Mutational analysis of a minibinder against a GAF domain-containing protein

The target was a GAF domain-containing protein from Alphaproteobacteria.

Target sequence: MNVPYTKLAGIAIEWGILMSSKINFPIGPDEAKRLRLLQASGFANSLIMPELDALCEDAKTNFDVKFSTISLLTEELQIIKAKAGIDVESTPRDVAFCNYTILTDQNFVVLDATKDARFSNNPLVVGNPHIRFYAGAPLIYVDNIRLGAFCLIDTAPREKFTLGDQAELSEYAERASYLLIKQLRFTA

Starting binder sequence: MSFFEEMDKEYEEFREERRRRKAEAEANGINPDEEDYIITQPFLKNFRKSYYAKLAEELKKQQ

Predicted complex (target, then binder):
Amino acid sequence: MNVPYTKLAGIAIEWGILMSSKINFPIGPDEAKRLRLLQASGFANSLIMPELDALCEDAKTNFDVKFSTISLLTEELQIIKAKAGIDVESTPRDVAFCNYTILTDQNFVVLDATKDARFSNNPLVVGNPHIRFYAGAPLIYVDNIRLGAFCLIDTAPREKFTLGDQAELSEYAERASYLLIKQLRFTA
Amino acid sequence: MSFFEEMDKEYEEFREERRRRKAEAEANGINPDEEDYIITQPFLKNFRKSYYAKLAEELKKQQ
């Protein structure tokens, strides 16, 4: 029996998510508003912008990481809106590292996921792609609502992520948010 | 120049200024990472305020 394309694109087979259990993740106080604004924005369903993928490619090179993504969090999915180094369209919401990134306006950094109790048993850590390093900056939208994250991901841990690294990551996230705004239909 | 063209120009000018300031900090024995953080955070906040104001205007027109 042939596996449908959409099922393969969910990464469950390639990233070891077949063993996944329900993973608890924090939900911020404004989640209902966040989901309404994400839906109203149309970003999750908008056309692919080559500029967003190019931004991820630039970040992948600049930070020397294996993967970079622009992720949007719906209620049940992490939508990979743009990417470099990986070919994934979405994951279940519960495995997403950026569940923590959207909780504040600060960057969220995990230098070694195997040493962090929140992630050491995560399917993406114990199985493919064996994530070790994550850094994310929130995609800040209207009313200071955070729709997702600009993410750096690696399969090797990092010793540090400096203030300069954090400033650069915040810049990438801001540029990503700005590009998403520019693609809104209000000019057409 | 359109609003977004002006924003794009402002962003590129910031990137040039950022590079200049980091090099100057390094040359003067100042931690370039700290200088970078100091100039970047205020710029990003103001940049964001500008395009959200524009977005709010556009959304009102669509109601």
């Amino acid at each position: 029996m042939n596996v449908p394309y959409t099922k393969l694109a969910g990464i469950a087979i390639e990233w070891g998510i077949l063993m996944s259990s329900k993973i608890n993740f924090p939900i911020g106080p404004d989640e209902a508003k966040r989901l309404r604004l994400l839906q109203a924005s149309g970003f999750a369903n908008s056309l692919i912008m080559p500029e967003l993928d190019a931004l991820c490619e630039d970040a992948k090179t600049n930070f020397d990481v294996k993967f970079s993504t622009i992720s949007l969090l719906t209620e049940e999915l992490q939508i990979i809106k743009a990417k470099a180094g990986i070919d994934v369209e979405s994951t279940p919401r519960d495995v997403a590292f950026c569940n923590y990134t959207i909780l504040t306006d600060q960057n969220f950094v995990v230098l070694d996921a195997t040493k962090d109790a929140r992630f050491s048993n995560n399917p993406l850590v114990v199985g493919n792609p064996h994530i070790r390093f994550y850094a994310g900056a929130p995609l800040i939208y209207v009313d200071n609502i955070r729709l997702g994250a600009f993410c750096l991901i690696d399969t090797a841990p990092r010793e540090k992520f400096t203030l300069g690294d954090q400033a650069e990551l915040s810049e990438y996230a801001e540029r990503a948010s700005y590009l998403l705004i520019k693609q809104l239909r209000f000019t057409a | 120049m359109s609003f977004f063209e002006e924003m794009d120009k402002e962003y590129e000018e910031f990137r040039e200024e950022r590079r200049r300031r980091k090099a100057e900090a390094e040359a003067n024995g100042i931690n370039p990472d700290e200088e970078d953080y100091i100039i970047t955070q205020p710029f990003l906040k103001n940049f964001r305020k500008s395009y959200y104001a524009k977005l709010a205007e556009e959304l009102k027109k669509q109601q």

All complex structures were predicted, and all effects on binding were computed from those models rather than measured.

The Y51L mutant, altered in binder helix 2, was a better predicted binder than the starting design. Tyr51 had hydrogen-bonded to target Glu174 and packed against Glu174, Tyr178 and Ile181. Leucine retained only the Tyr178 and Ile181 contacts, suggesting that a compact hydrophobic group suited this patch and that the hydrogen bond was dispensable. This mutant became the working design.

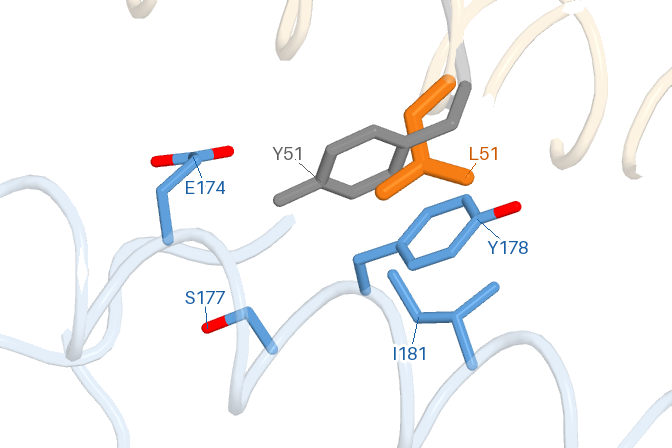
Y51L near target Glu174, Ser177, Tyr178 and Ile181, with the old side chain in gray, the new one in orange and target residues in blue. Each close-up shows one of several predicted models, with close polar atoms joined by dashes; the text counts only contacts that most of the models share.

D33E/Y37R/R48Y, all in helix 2, ranked far lower than the working design. Binder Asp33 had hydrogen-bonded to target Thr162, Tyr37 had rested on Leu163, and Arg48 had contacted Ile140 and formed a salt bridge with Glu174. The mutant could not be placed reliably on the target. Losing the charge pair may have contributed, but its effect was not isolated.

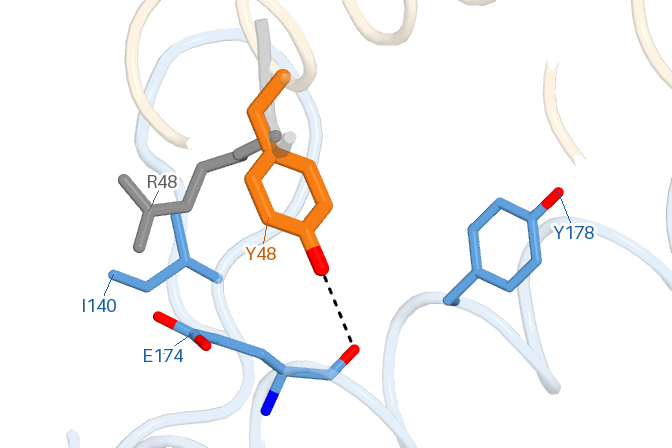
R48Y with target Ile140, Glu174 and Tyr178.

With R15V/L51A, predicted binding was greatly reduced, and again no dependable binding mode emerged. Valine could not replace the salt bridge from helix 1 Arg15 to target Glu171, and alanine was probably too short to cover target Tyr178 and Ile181 as Leu51 had. Either loss could have been responsible.

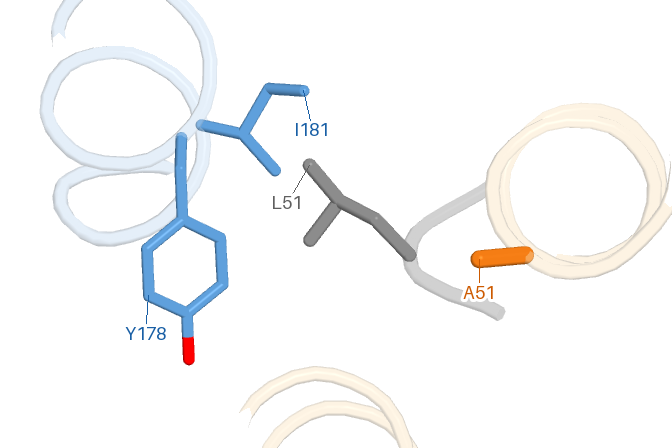
L51A with target Tyr178 and Ile181.

The M7F/Y37A/F47W mutant was expected to reduce affinity. Phe7 in helix 1 and Trp47 in helix 2 still lay against target Tyr178, and Trp47 also reached Glu174. However, Ala37 gave up the contact with target Leu163, and binder Leu51 lost Ile181. The larger rings may have crowded the area around Tyr178, although the truncation at position 37 could equally explain the result.

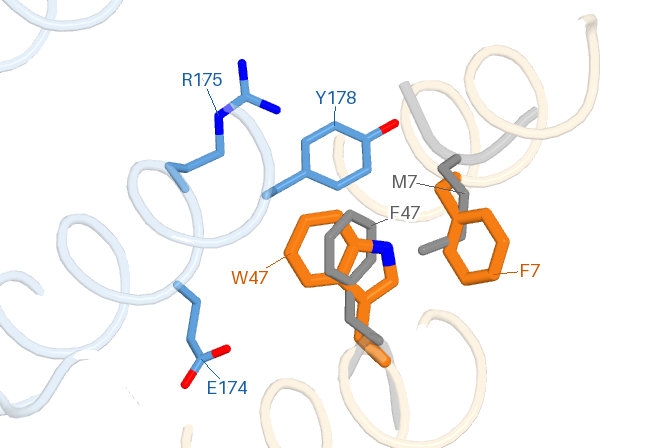
F47W and M7F with target Glu174, Arg175 and Tyr178.

For F4Y/L51E, the modelled interface deteriorated. Phe4, early in helix 1, had packed against target Tyr178, Lys182 and Arg185, with a backbone hydrogen bond to Tyr178. The binder shifted, and Tyr4 lay against Leu184 and Arg185 instead, while binder Asp8 traded its salt bridge with target Lys182 for one with Arg185. Glu51 made no stable contact, as might be expected of a charge placed at a hydrophobic patch.

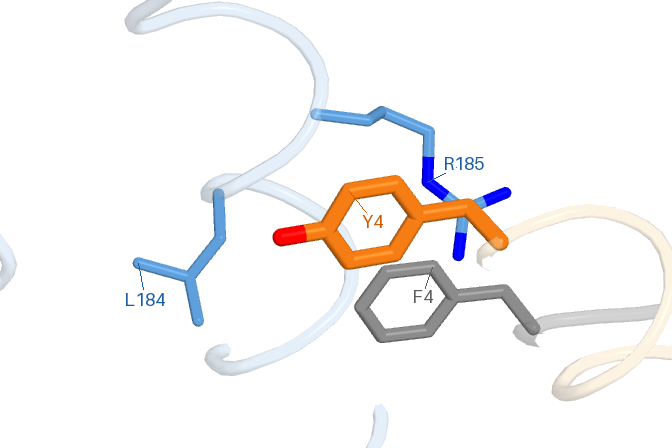
F4Y with target Leu184 and Arg185, the previous binder superimposed on the new pose.

F4K alone also ranked lower. Lysine replaced the packing of the phenyl ring with a hydrogen bond to the backbone of target Lys182, and the binder again moved. Binder Asp8 no longer packed against target Tyr178, and Tyr11 slid from Glu171 to Tyr178. Phe4 therefore appeared to help position helix 1.

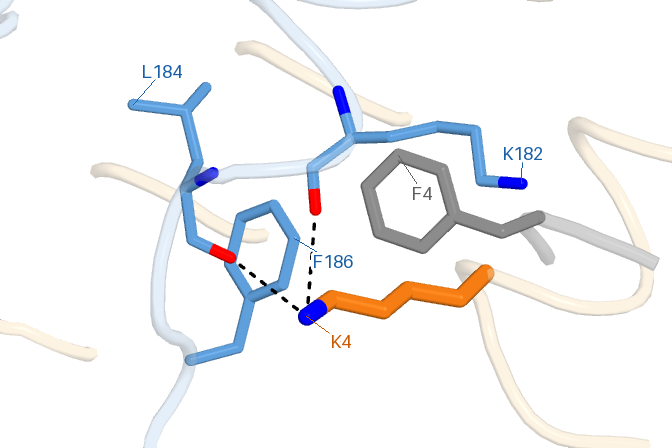
F4K with target Lys182, Leu184 and Phe186, the previous binder superimposed on the new pose.

D8S/D33E/L44F gave a poorer predicted binder. Asp8 had formed salt bridges with target Arg175 and Lys182 and a hydrogen bond to Tyr178, whereas serine only grazed Tyr178. Glu33 kept the hydrogen bond to target Thr162 and added one to the Gly164 backbone. In helix 2, Phe44 retained the contacts of leucine with target Glu171 and Glu174, but not Ser170. Removal of the Asp8 charge was a plausible, though unproven, cause.

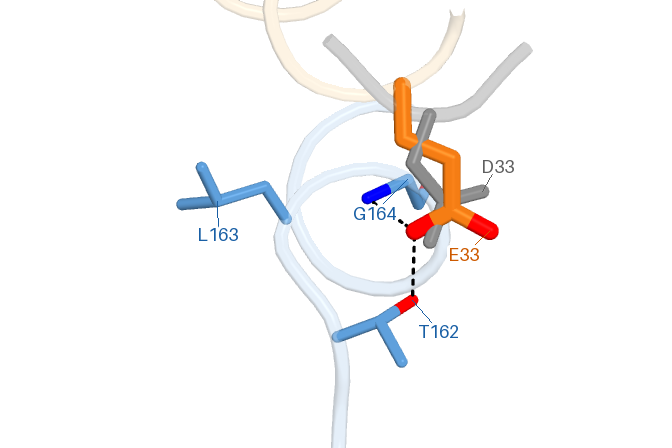
D33E with target Thr162, Leu163 and Gly164.

The single mutation M7Y was expected to reduce affinity sharply. Like methionine, tyrosine packed against target Tyr178, but binder Phe47 lost its contact with that ring, and binder Lys22 lost its salt bridge with target Glu168. The stiffer, bulkier side chain may have disturbed how the two helices sat on the target.

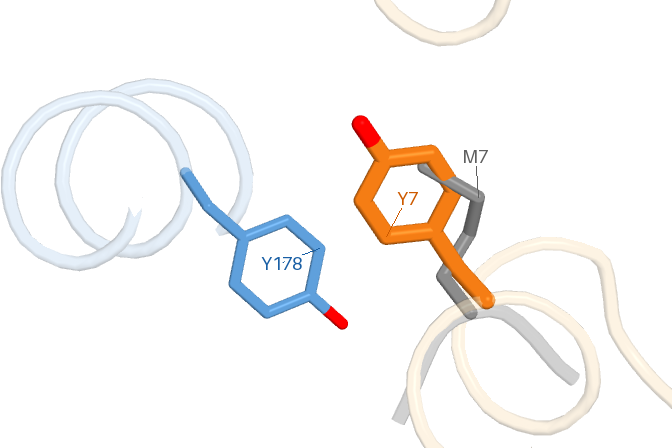
M7Y with target Tyr178.

With F14H/Q41M/L44V, the modelled interface improved. Phe14 in helix 1 had only brushed target Glu171, whereas histidine hydrogen-bonded to it. In helix 2, Met41 packed against target Ala167, which glutamine had scarcely reached, and the smaller Val44 kept Ser170 and Glu171 while releasing Glu174. Binder Arg15 switched its salt bridge from target Glu171 to Asp58, and Tyr11 lost its hydrogen bond to Glu171. A polar partner for the carboxylate and a nonpolar one for the alanine both made chemical sense, but their contributions could not be separated. All three mutations entered the working design.

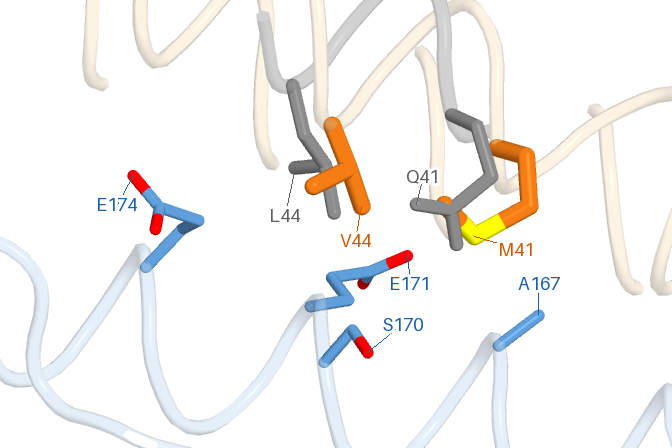
L44V and Q41M with target Ala167, Ser170, Glu171 and Glu174.

On this new background, M7Y ranked lower than the working design. Tyr7 touched target Arg175 as well as Tyr178, so the contacts did not explain the decline.

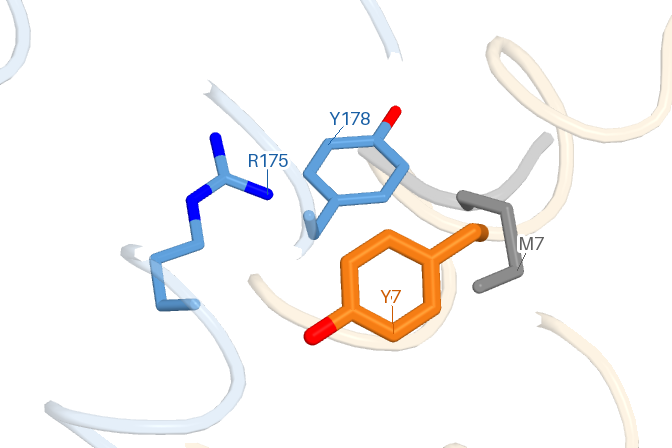
M7Y with target Arg175 and Tyr178.

Predicted binding was reduced by F4Q. Glutamine preserved the backbone hydrogen bond to target Tyr178 and the packing on Lys182 and Phe186, and added a hydrogen bond to the Thr187 backbone. It did not pack against Tyr178, however, and binder Asp8 lost both its own packing there and its salt bridge with Lys182. The new polar contact apparently could not make up for the ring.

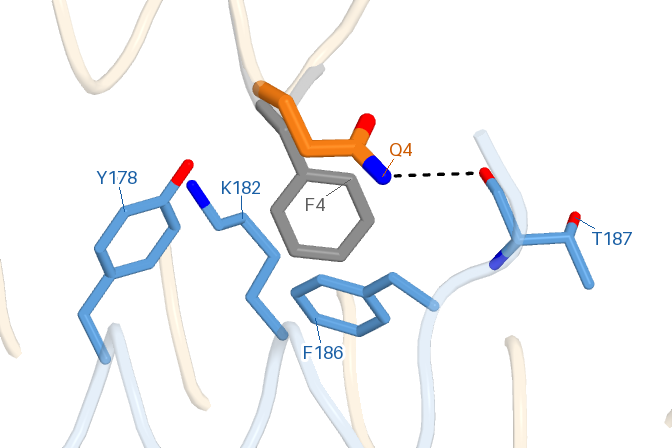
F4Q with target Tyr178, Lys182, Phe186 and Thr187.

F4E was likewise a poorer predicted binder. Glutamate formed a salt bridge with target Arg185 and stayed against Lys182, but left Tyr178 and Phe186. Binder Asp8 suffered the same losses as with glutamine, supporting the idea that Phe4 helped hold its neighbor in place.

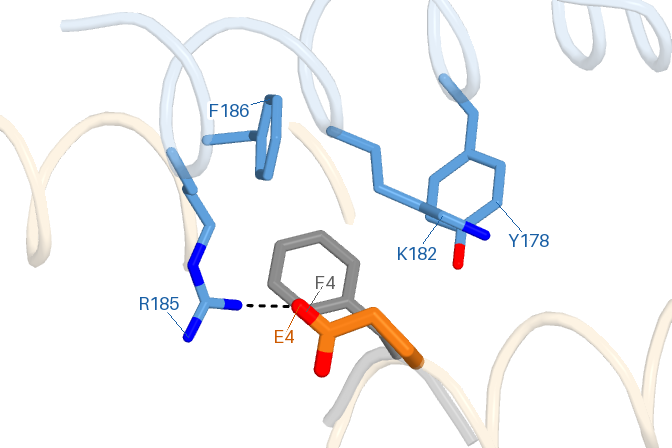
F4E with target Tyr178, Lys182, Arg185 and Phe186.

E12F/Y52F was expected to enhance affinity. Glu12 in helix 1 had made no persistent contact, and phenylalanine there only skimmed target Arg175. In helix 2, Tyr52 had packed against target strand residues Ile140 and Tyr141 and hydrogen-bonded to their backbone, whereas Phe52 kept only the Ile140 packing. The hydroxyl thus seemed unnecessary, but the contacts offered no clear reason for the gain. Both mutations were carried into the working design.

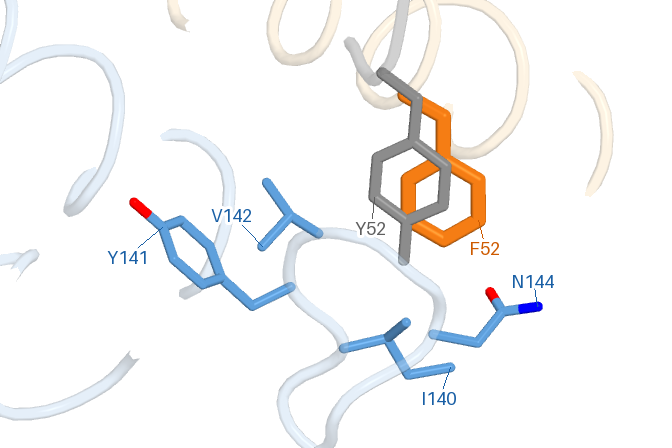
Y52F with target Ile140, Tyr141, Val142 and Asn144.

M7N/D8Y/Y11W, clustered in helix 1, ranked much lower and yielded no trustworthy model of the complex. The mutations replaced the methionine on target Tyr178, removed the aspartate paired with Arg175 and Lys182, and enlarged the ring that had lain on Glu171 and Arg175. Together they probably disrupted this part of the interface.

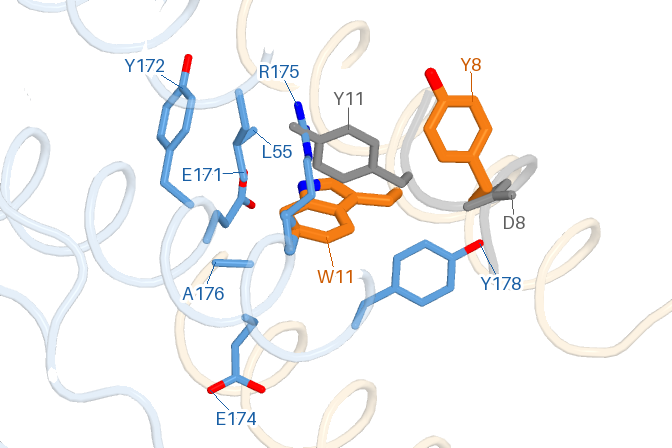
Y11W and D8Y with target Leu55, Glu171, Tyr172, Glu174, Arg175, Ala176 and Tyr178.

For M7Y/Y37L, the modelled interface deteriorated markedly. Tyr7 and Leu37 still contacted target Tyr178 and Leu163, respectively, but binder Asp33 lost its hydrogen bond to the target Gly164 backbone, and Val44 lost Ser170. The earlier single mutants made M7Y a likely contributor, leaving the effect of Y37L uncertain.

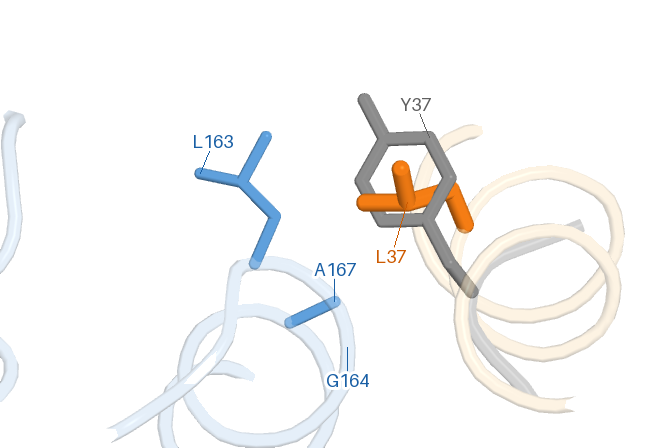
Y37L with target Leu163, Gly164 and Ala167.

The best design was E12F/F14H/Q41M/L44V/Y51L/Y52F, which ranked far higher than the starting binder and had a confidently predicted interface.

Final binder sequence: MSFFEEMDKEYFEHREERRRRKAEAEANGINPDEEDYIITMPFVKNFRKSLFAKLAEELKKQQ

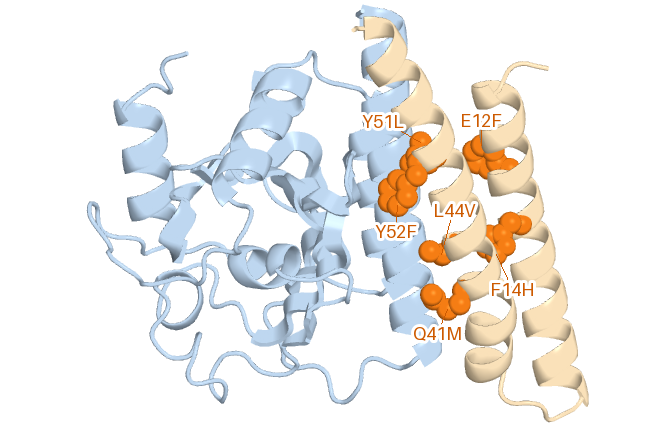
The final complex, with the target in pale blue, the binder in pale orange and side chains differing from the start as orange spheres.

Overall, the predictions favored a binder that surrounded target Tyr178 with closely fitting nonpolar side chains: phenylalanine at binder positions 4 and 47, methionine at 7 and leucine at 51, which also covered target Ile181. The best model paired binder Asp8 with target Arg175 and Lys182, Arg48 with Glu174, and His14 and Arg18 with Glu171. It also placed binder Tyr37 on target Leu163, Met41 on Ala167, Val44 on Ser170 and Phe52 on Ile140. Support was firmest for Phe4, Met7 and Leu51, which were tested by single mutations.

The predictions argued against polar or charged side chains at binder position 4, even when they formed new hydrogen bonds or salt bridges, and against tyrosine at 7 or 51. Alanine or glutamate at 51, replacement of Tyr37, and loss of the charge at 8 or 48 also appeared unfavorable, although these were examined only alongside other mutations.